Side-chain substitutions in a minibinder against a thioesterase

The target is a thioesterase from Betaproteobacteria: MPWDYPQAYTMPLQPQAQDIDGLQHTNNAVYVRWCEAIGWSHSEALGLALADYHRLDRAMAIRSATYDYLLATRLGEPLTLATWLTASDGKMTMERRFQLIRNSDQATVLRGRWELVCVDISAGRPRRLPPEFSAIYLQAVVG

The starting design is a 76-residue minibinder: SESFEEKLERNGNKFNTKAMKVKLEYARGLRKGDDAERAEAKAILESALAIMEKKFPGKVDPEVYRAHKALLAELS

Folding the sequences together gives this model.
Amino acid sequence: MPWDYPQAYTMPLQPQAQDIDGLQHTNNAVYVRWCEAIGWSHSEALGLALADYHRLDRAMAIRSATYDYLLATRLGEPLTLATWLTASDGKMTMERRFQLIRNSDQATVLRGRWELVCVDISAGRPRRLPPEFSAIYLQAVVG
Amino acid sequence: SESFEEKLERNGNKFNTKAMKVKLEYARGLRKGDDAERAEAKAILESALAIMEKKFPGKVDPEVYRAHKALLAELS
């Protein structure tokens, strides 16, 4: 497999007509939306859905994000997006990484990185990971 | 000769099963606790079952799915 890390959580993608700019390439903002979509999907697959966040009054908020746009993509091109949790301080923070590949040759077209901080939903204040988040997310950290 | 797409599907099914085993183990640990911990275990199992039934039908090892149902029934 072409992934930077083991145990990738993946999502198939294909640029649609509304995703394409006047240069016949996928708009850069589309990649960001895809990363956000797989981030939610990965957490749900790990067993923490939106209802769990509300029950616990906790969420993981993005503090910073970076994206490396390596190759352009075109309408209808089959792609695969992967994500991982790659680091945590075990208390409040996590790192999430992304890698997008072109299915035809498995070339990497984008890499992304988020710094995440646990917050309470009610006030938006930084909080420690609740025990359930720790049990679910920390064991999923690769590396 | 497994295709790239077949490898992705197989790895995805393994991922889903592993993730649900982690939730099951966490709930099993809480079962031995006080009434509040057992109520928390029940909520965790209900959430896990809802995710498996709605998002991943047929994508998790049936034994793991059944183990969640059995533990929830025990706590009910």
């Amino acid at each position: 497999m072409p992934w930077d890390y083991p145990q990738a959580y993946t999502m198939p993608l294909q640029p649609q007509a509304q995703d394409i700019d006047g240069l016949q390439h996928t708009n850069n903002a589309v990649y960001v939306r895809w990363c956000e979509a797989i981030g939610w999907s990965h957490s749900e697959a790990l067993g923490l859905a939106l209802a769990d966040y509300h029950r616990l009054d906790r969420a993981m908020a993005i503090r910073s994000a970076t994206y490396d746009y390596l190759l352009a993509t075109r309408l209808g091109e089959p792609l695969t997006l992967a994500t991982w949790l790659t680091a945590s301080d075990g208390k409040m923070t996590m790192e999430r990484r992304f890698q997008l590949i072109r299915n035809s040759d498995q070339a990497t077209v984008l890499r992304g990185r988020w710094e995440l901080v646990c917050v309470d939903i009610s006030a938006g204040r930084p909080r420690r990971l609740p025990p359930e988040f720790s049990a679910i997310y920390l064991q999923a950290v690769v590396g | 000769s497994e295709s790239f797409e077949e490898k992705l599907e197989r790895n995805g099914n393994k991922f889903n099963t592993k993730a649900m085993k982690v939730k099951l183990e966490y709930a099993r640990g809480l079962r031995k606790g006080d009434d509040a911990e057992r109520a928390e275990a029940k909520a965790i199992l209900e959430s896990a079952l809802a995710i498996m039934e709605k998002k991943f039908p047929g994508k998790v090892d049936p034994e793991v799915y059944r183990a969640h149902k059995a533990l929830l029934a025990e706590l009910s």

All structures and binding outcomes here are computed predictions, and none has been measured.

Which is predicted to bind more tightly, the starting binder or a variant with Glu5 to Phe, Leu8 to Ala and Ala19 to Met? The starting binder, by far, so it remains the parent sequence, on which the next step builds. In its first helix, Glu5 grazes target Asn103, Leu8 rests against Met1, Thr10 and Thr80, and Ala19 meets Leu46. The variant cannot be placed reliably. Shrinking Leu8 or crowding position 19 could be responsible, but this step cannot separate the substitutions.

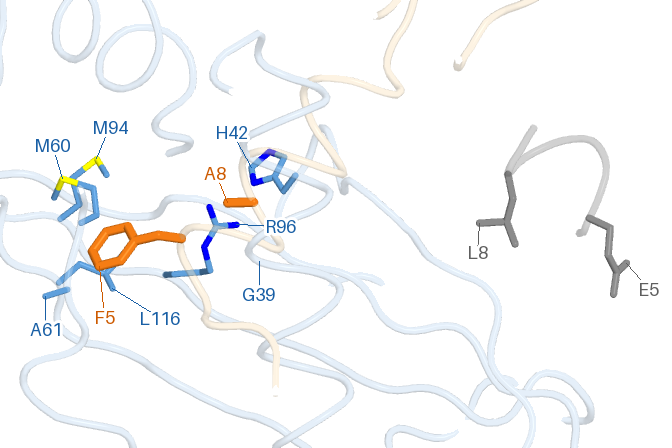
Leu8 to Ala and Glu5 to Phe are overlaid on the parent pose, with old side chains gray, new ones orange and target residues, including His42, Met60 and Arg96, blue. Throughout, dashed lines are the polar contacts of just the one model drawn; some don't hold up in repeat predictions, and the text doesn't count them.

Is Asn11 to Leu an upgrade over the parent sequence? No, it is a predicted downgrade. Asn11, in the binder's first helix, has no consistent target partner, so contacts do not explain why the leucine variant lacks a dependable pose.

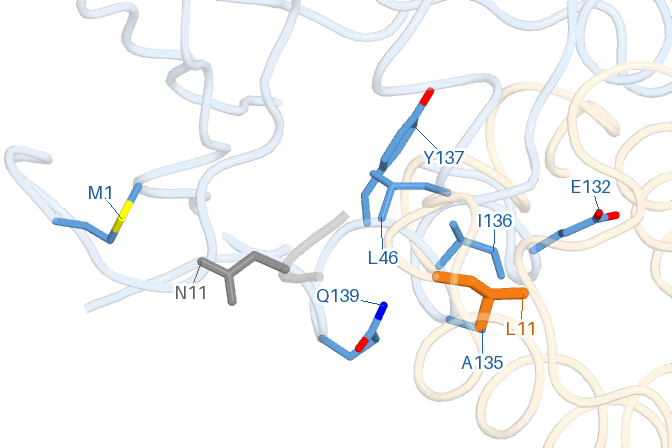
Asn11 to Leu is overlaid on the parent pose, with target Met1, Leu46 and Ile136.

Would Lys23 to Gln count as affinity-maturing? No, it sharply erodes predicted affinity. From the first helix, Lys23 hydrogen-bonds to the backbone of target Gly47, lies against Gly47 and Ile136, and forms a salt bridge with Glu132. Glutamine can donate a hydrogen bond but has no charge, which may be why no clear binding mode emerges.

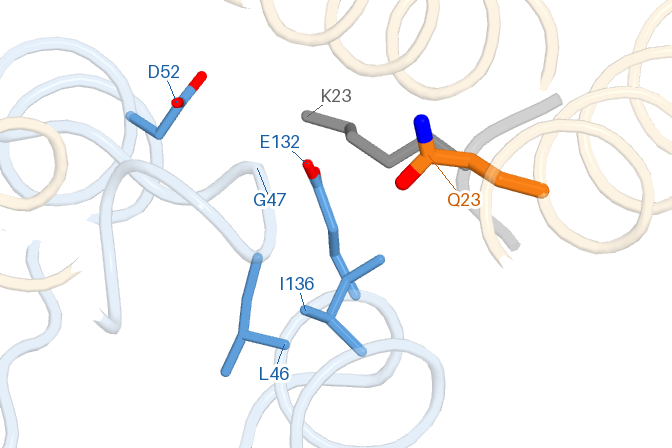
Lys23 to Gln is overlaid on the parent pose, with target Gly47, Glu132 and Ile136.

Is Lys23 to Val affinity-enhancing, affinity-reducing or neutral? Strongly affinity-reducing in the model, with no reliable pose. Short, branched valine offers neither lysine's reach nor its charged tip, so the polar links to target Gly47 and Glu132 are presumably lost.

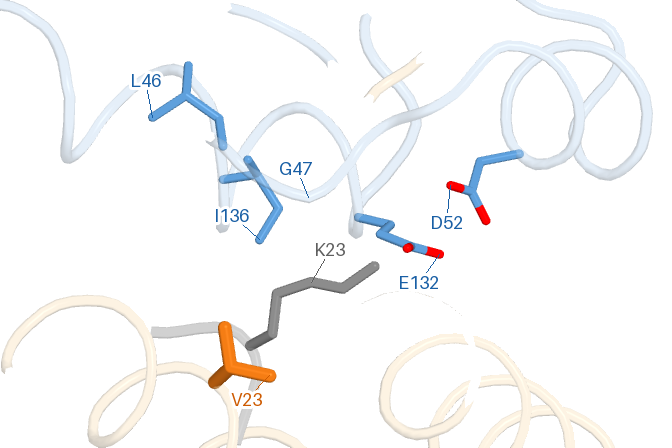
Lys23 to Val is overlaid on the parent pose, with target Gly47, Asp52 and Glu132.

Do Asn16 to Arg, Ile44 to Val and Ile51 to Leu together raise, lower or preserve binding? They raise predicted binding greatly, and this variant becomes the parent sequence. Arg16 skims target Ala45, as asparagine does. In the second helix, Val44 keeps the contact with target Glu132, while Leu51 keeps Gly47 but gives up Glu44 and Ala49. Binder Phe4 also loses some packing, and Lys23 now sits near the like-charged target Arg55. These contacts do not explain the gain, and no single substitution can take the credit.

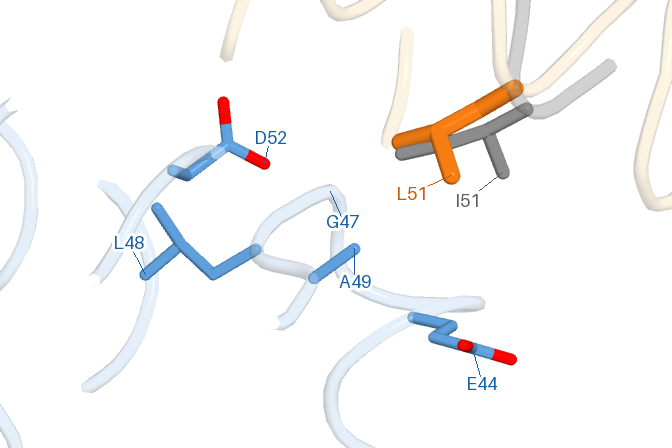
Ile51 to Leu is shown with target Glu44, Gly47 and Ala49.

Which should bind more tightly, the parent sequence or a variant with Arg16 to Phe, Lys23 to Tyr and Ala43 to Trp? The parent sequence, by a wide predicted margin. There, Arg16 brushes target Ala45, Ala43 sits against Arg55, and Lys23 pairs with both Asp52 and Glu132. The variant has no convincing placement. Losing the lysine may be enough, though the bulky rings could also crowd the interface.

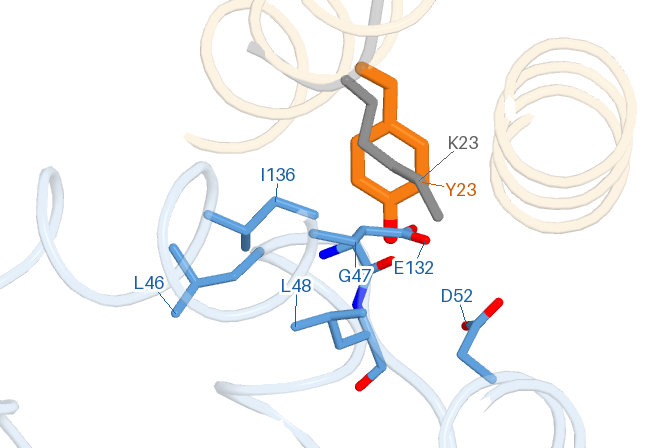
Lys23 to Tyr is overlaid on the parent pose, with target Gly47, Asp52 and Glu132.

Is Gly12 to Asn an upgrade? No, it is predicted to be a sideways move and is not kept. Glycine has no lasting contact from this first-helix position, whereas asparagine touches target Tyr9 and hydrogen-bonds to the Thr10 backbone. Binder Phe4, Leu8 and Phe15 pick up contacts too, but Phe15 leaves target Ala45 and Leu46, so gains and losses may cancel.

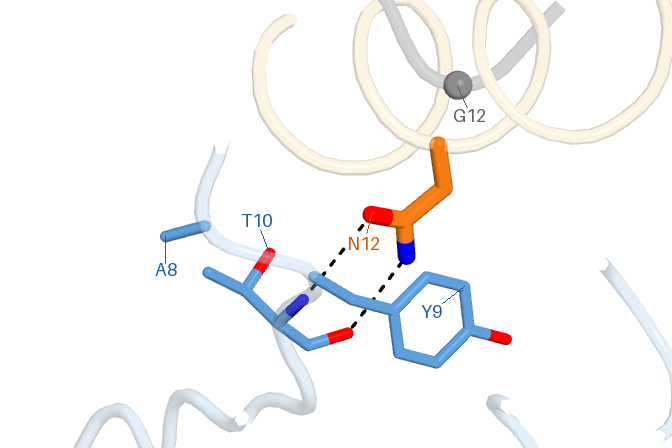
Gly12 to Asn is shown with target Ala8, Tyr9 and Thr10.

Would Leu8 to Val mature affinity? No, computed affinity falls steeply. Leu8 has no persistent target contact in this parent sequence, and valine only grazes target Thr10, so the contacts say little. One possibility is that valine, which branches close to the backbone, suits the first helix less well.

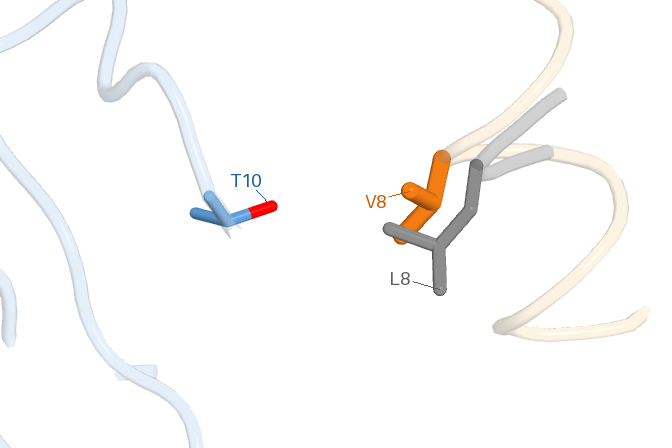
Leu8 to Val is shown with target Thr10.

Is the combination of Lys23 to Met, Ala43 to Met and Val44 to Ala enhancing, reducing or neutral? It greatly reduces predicted affinity and leaves the binder's position uncertain. The substitutions remove the charge that pairs with target Asp52 and Glu132, add bulk beside Arg55 and trim a side chain touching Glu132. The earlier steps make the missing lysine a likely contributor.

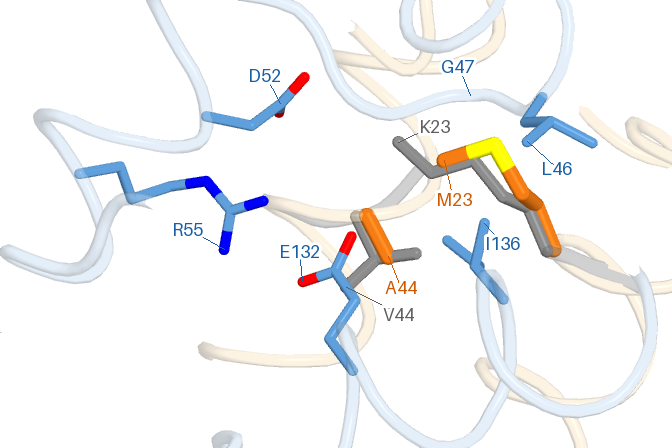
Lys23 to Met and Val44 to Ala are overlaid on the parent pose, with target Asp52, Arg55 and Glu132.

Does Glu37 to Ala raise, lower or preserve binding? It raises predicted binding and joins the parent sequence. Neither side chain holds a target contact from this second-helix position, although binder Phe4 now settles against target Met1, Thr80 and Ile101. The effect looks indirect. Alanine may steady the helix, or shedding a negative charge may help against a site with several acidic residues.

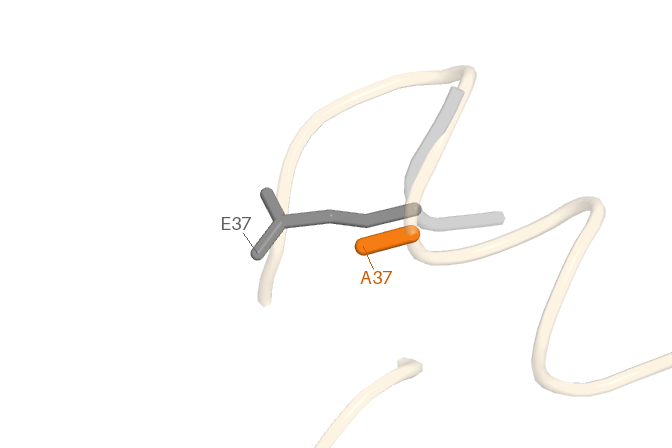
Glu37 to Ala is shown, with no target residue close enough to draw.

Which is expected to bind more tightly, the parent sequence or a variant with Lys7 to Arg, Ala19 to Met and Lys23 to His? The parent sequence, by a long way. Its Lys7 skims target Met1, Ala19 meets Leu46, and Lys23 links Gly47 and Glu132, while the variant finds no settled pose. Histidine is shorter than lysine and mostly uncharged, so it probably cannot keep the salt bridge, though the other substitutions may also hurt.

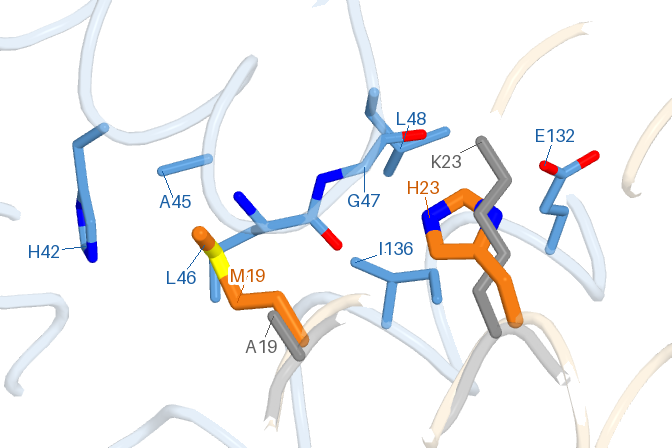
Lys23 to His and Ala19 to Met are overlaid on the parent pose, with target Leu46, Gly47 and Glu132.

Is Leu51 to Met an upgrade? No, it is a large predicted downgrade. Leucine rests on target Gly47, and methionine extends that contact to Leu48 and Ala49, so the contacts alone do not explain the loss. Perhaps compact, aliphatic leucine fits this spot better than a more flexible chain.

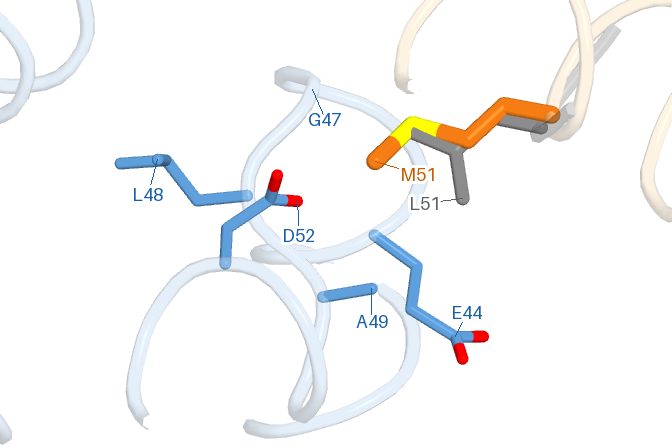
Leu51 to Met is shown with target Gly47, Leu48 and Ala49.

Would Lys18 to Arg, Ala43 to Met and Phe56 to Leu mature affinity? No, together they severely erode modelled affinity. Arg18 turns a glancing contact with target Gln7 into a hydrogen bond, and Met43 presses more fully against Arg55. However, loop residue 56 loses target Ala45, binder Arg16 loses a hydrogen bond to Tyr9, and Leu51 leaves Gly47. These losses may outweigh the gains.

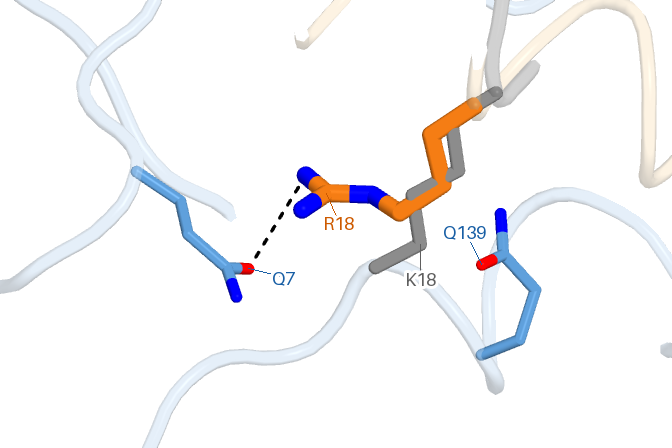
Lys18 to Arg is shown with target Gln7 and Gln139.

Are Phe4 to Ile, Lys18 to Leu and Lys55 to Asn jointly enhancing, reducing or neutral? Strongly affinity-reducing by prediction, with no trustworthy pose. In the parent sequence, Phe4 lies against target Met1, Thr80 and Ile101, Lys18 brushes Gln7 and Gln139, and Lys55 forms a salt bridge with Glu44. Losing either the aromatic ring or that charge pair could matter.

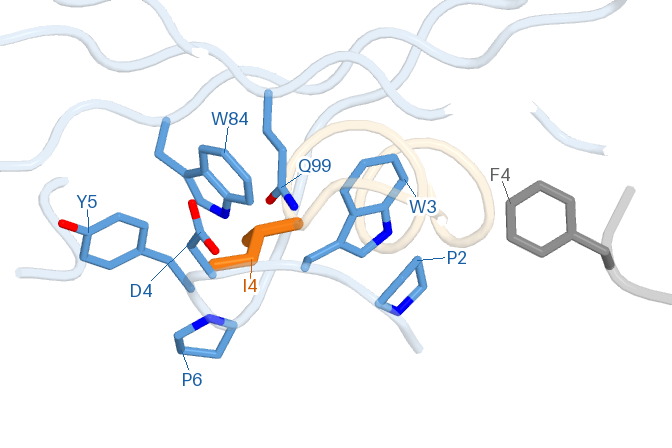
Phe4 to Ile is overlaid on the parent pose, with target Pro2, Trp3 and Trp84.

Does Leu8 to Tyr raise, lower or preserve binding? It lowers predicted binding. Leu8 now touches target Thr10 and Thr80, whereas tyrosine finds no stable partner. The binder shifts, and its Phe4 comes away from target Met1, Thr80 and Ile101, suggesting that the larger ring fits poorly.

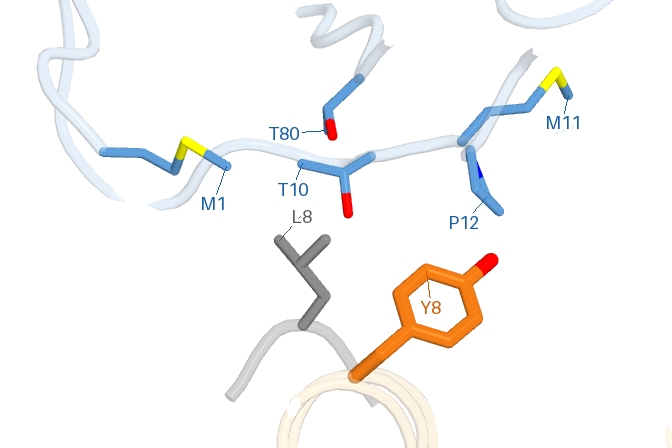
Leu8 to Tyr is shown with target Met1, Thr10 and Thr80.

Which should bind more tightly, the Lys23 to Met variant or the parent sequence? The prediction heavily favors the parent sequence and cannot place the variant with confidence. Methionine approximates lysine's long chain but cannot replace its hydrogen bond to target Gly47 or its salt bridge with Glu132. Together with glutamine and valine, this points to a need for the charged tip.

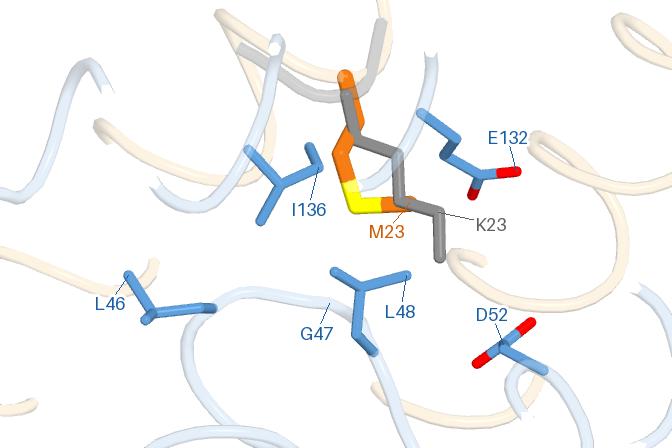
Lys23 to Met is overlaid on the parent pose, with target Gly47, Glu132 and Ile136.

Is Leu51 to His an upgrade? No, it is a steep computed downgrade. Histidine keeps leucine's contact with target Gly47 and adds Ala49. As with methionine, touching more of the target brings no benefit, which again suggests a preference for a branched aliphatic side chain.

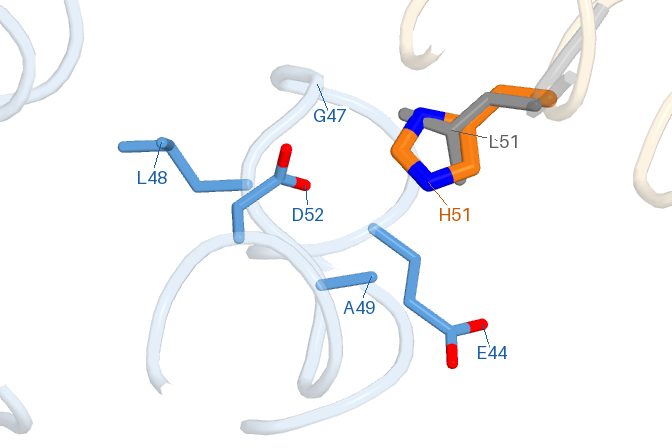
Leu51 to His is shown with target Glu44, Gly47 and Ala49.

Would Phe15 to Ile count as affinity-maturing? Yes, predicted affinity rises greatly, and the substitution is kept. From the first helix, phenylalanine spans target Tyr9, His42, Ala45 and Leu46, while isoleucine keeps only Tyr9. Elsewhere, binder Arg16, Val22 and Ala43 gain packing against target Ala45, Ala135 and Arg55 respectively, though Leu8 loses Thr80. The smaller side chain may let both helices seat better.

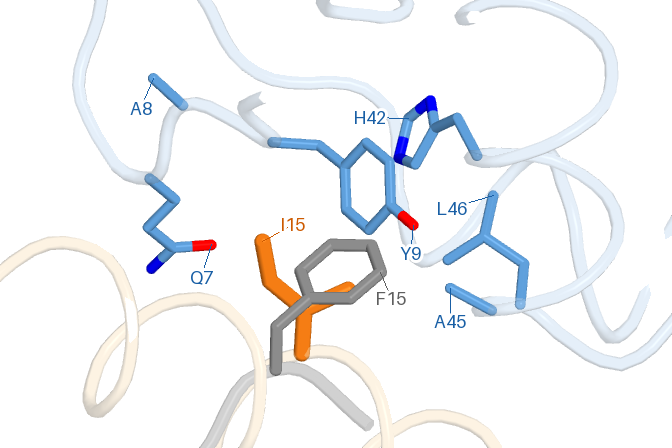
Phe15 to Ile is shown with target Tyr9, His42, Ala45 and Leu46.

The best design carries Phe15 to Ile, Asn16 to Arg, Glu37 to Ala, Ile44 to Val and Ile51 to Leu. It has a confidently modelled interface and is predicted to bind far better than the start.

Its sequence is: SESFEEKLERNGNKIRTKAMKVKLEYARGLRKGDDAARAEAKAVLESALALMEKKFPGKVDPEVYRAHKALLAELS

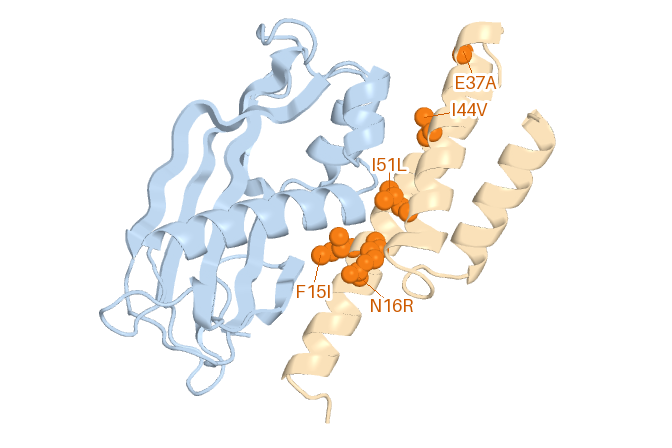
The final complex shows the target in pale blue and the binder in pale orange, with side chains that differ from the start as orange spheres.

Against this target, the predictions most consistently favor lysine at binder position 23, reaching the target's Gly47 backbone and Glu132. They also favor leucine at 8 near target Met1 and Thr10, isoleucine at 15 against Tyr9, leucine at 51 over Gly47, and alanine at 37, away from the contact surface. Arg16, Val44 and Leu51 improve on the starting residues as a group. Aromatic Phe4 and Phe56, small Ala19 and Ala43, and positive Lys55 opposite target Glu44 look worth keeping, although they change only in combinations. Binder Val22 and Tyr26 against target Ala135, and Ser47 hydrogen-bonded to Asp52, also support the modelled interface but are untested.

The predictions disfavor uncharged replacements at 23, valine or tyrosine at 8, and methionine or histidine at 51. They also caution against choosing a side chain for how much of the target it touches, since at both 15 and 51 the preferred residue has the smaller footprint.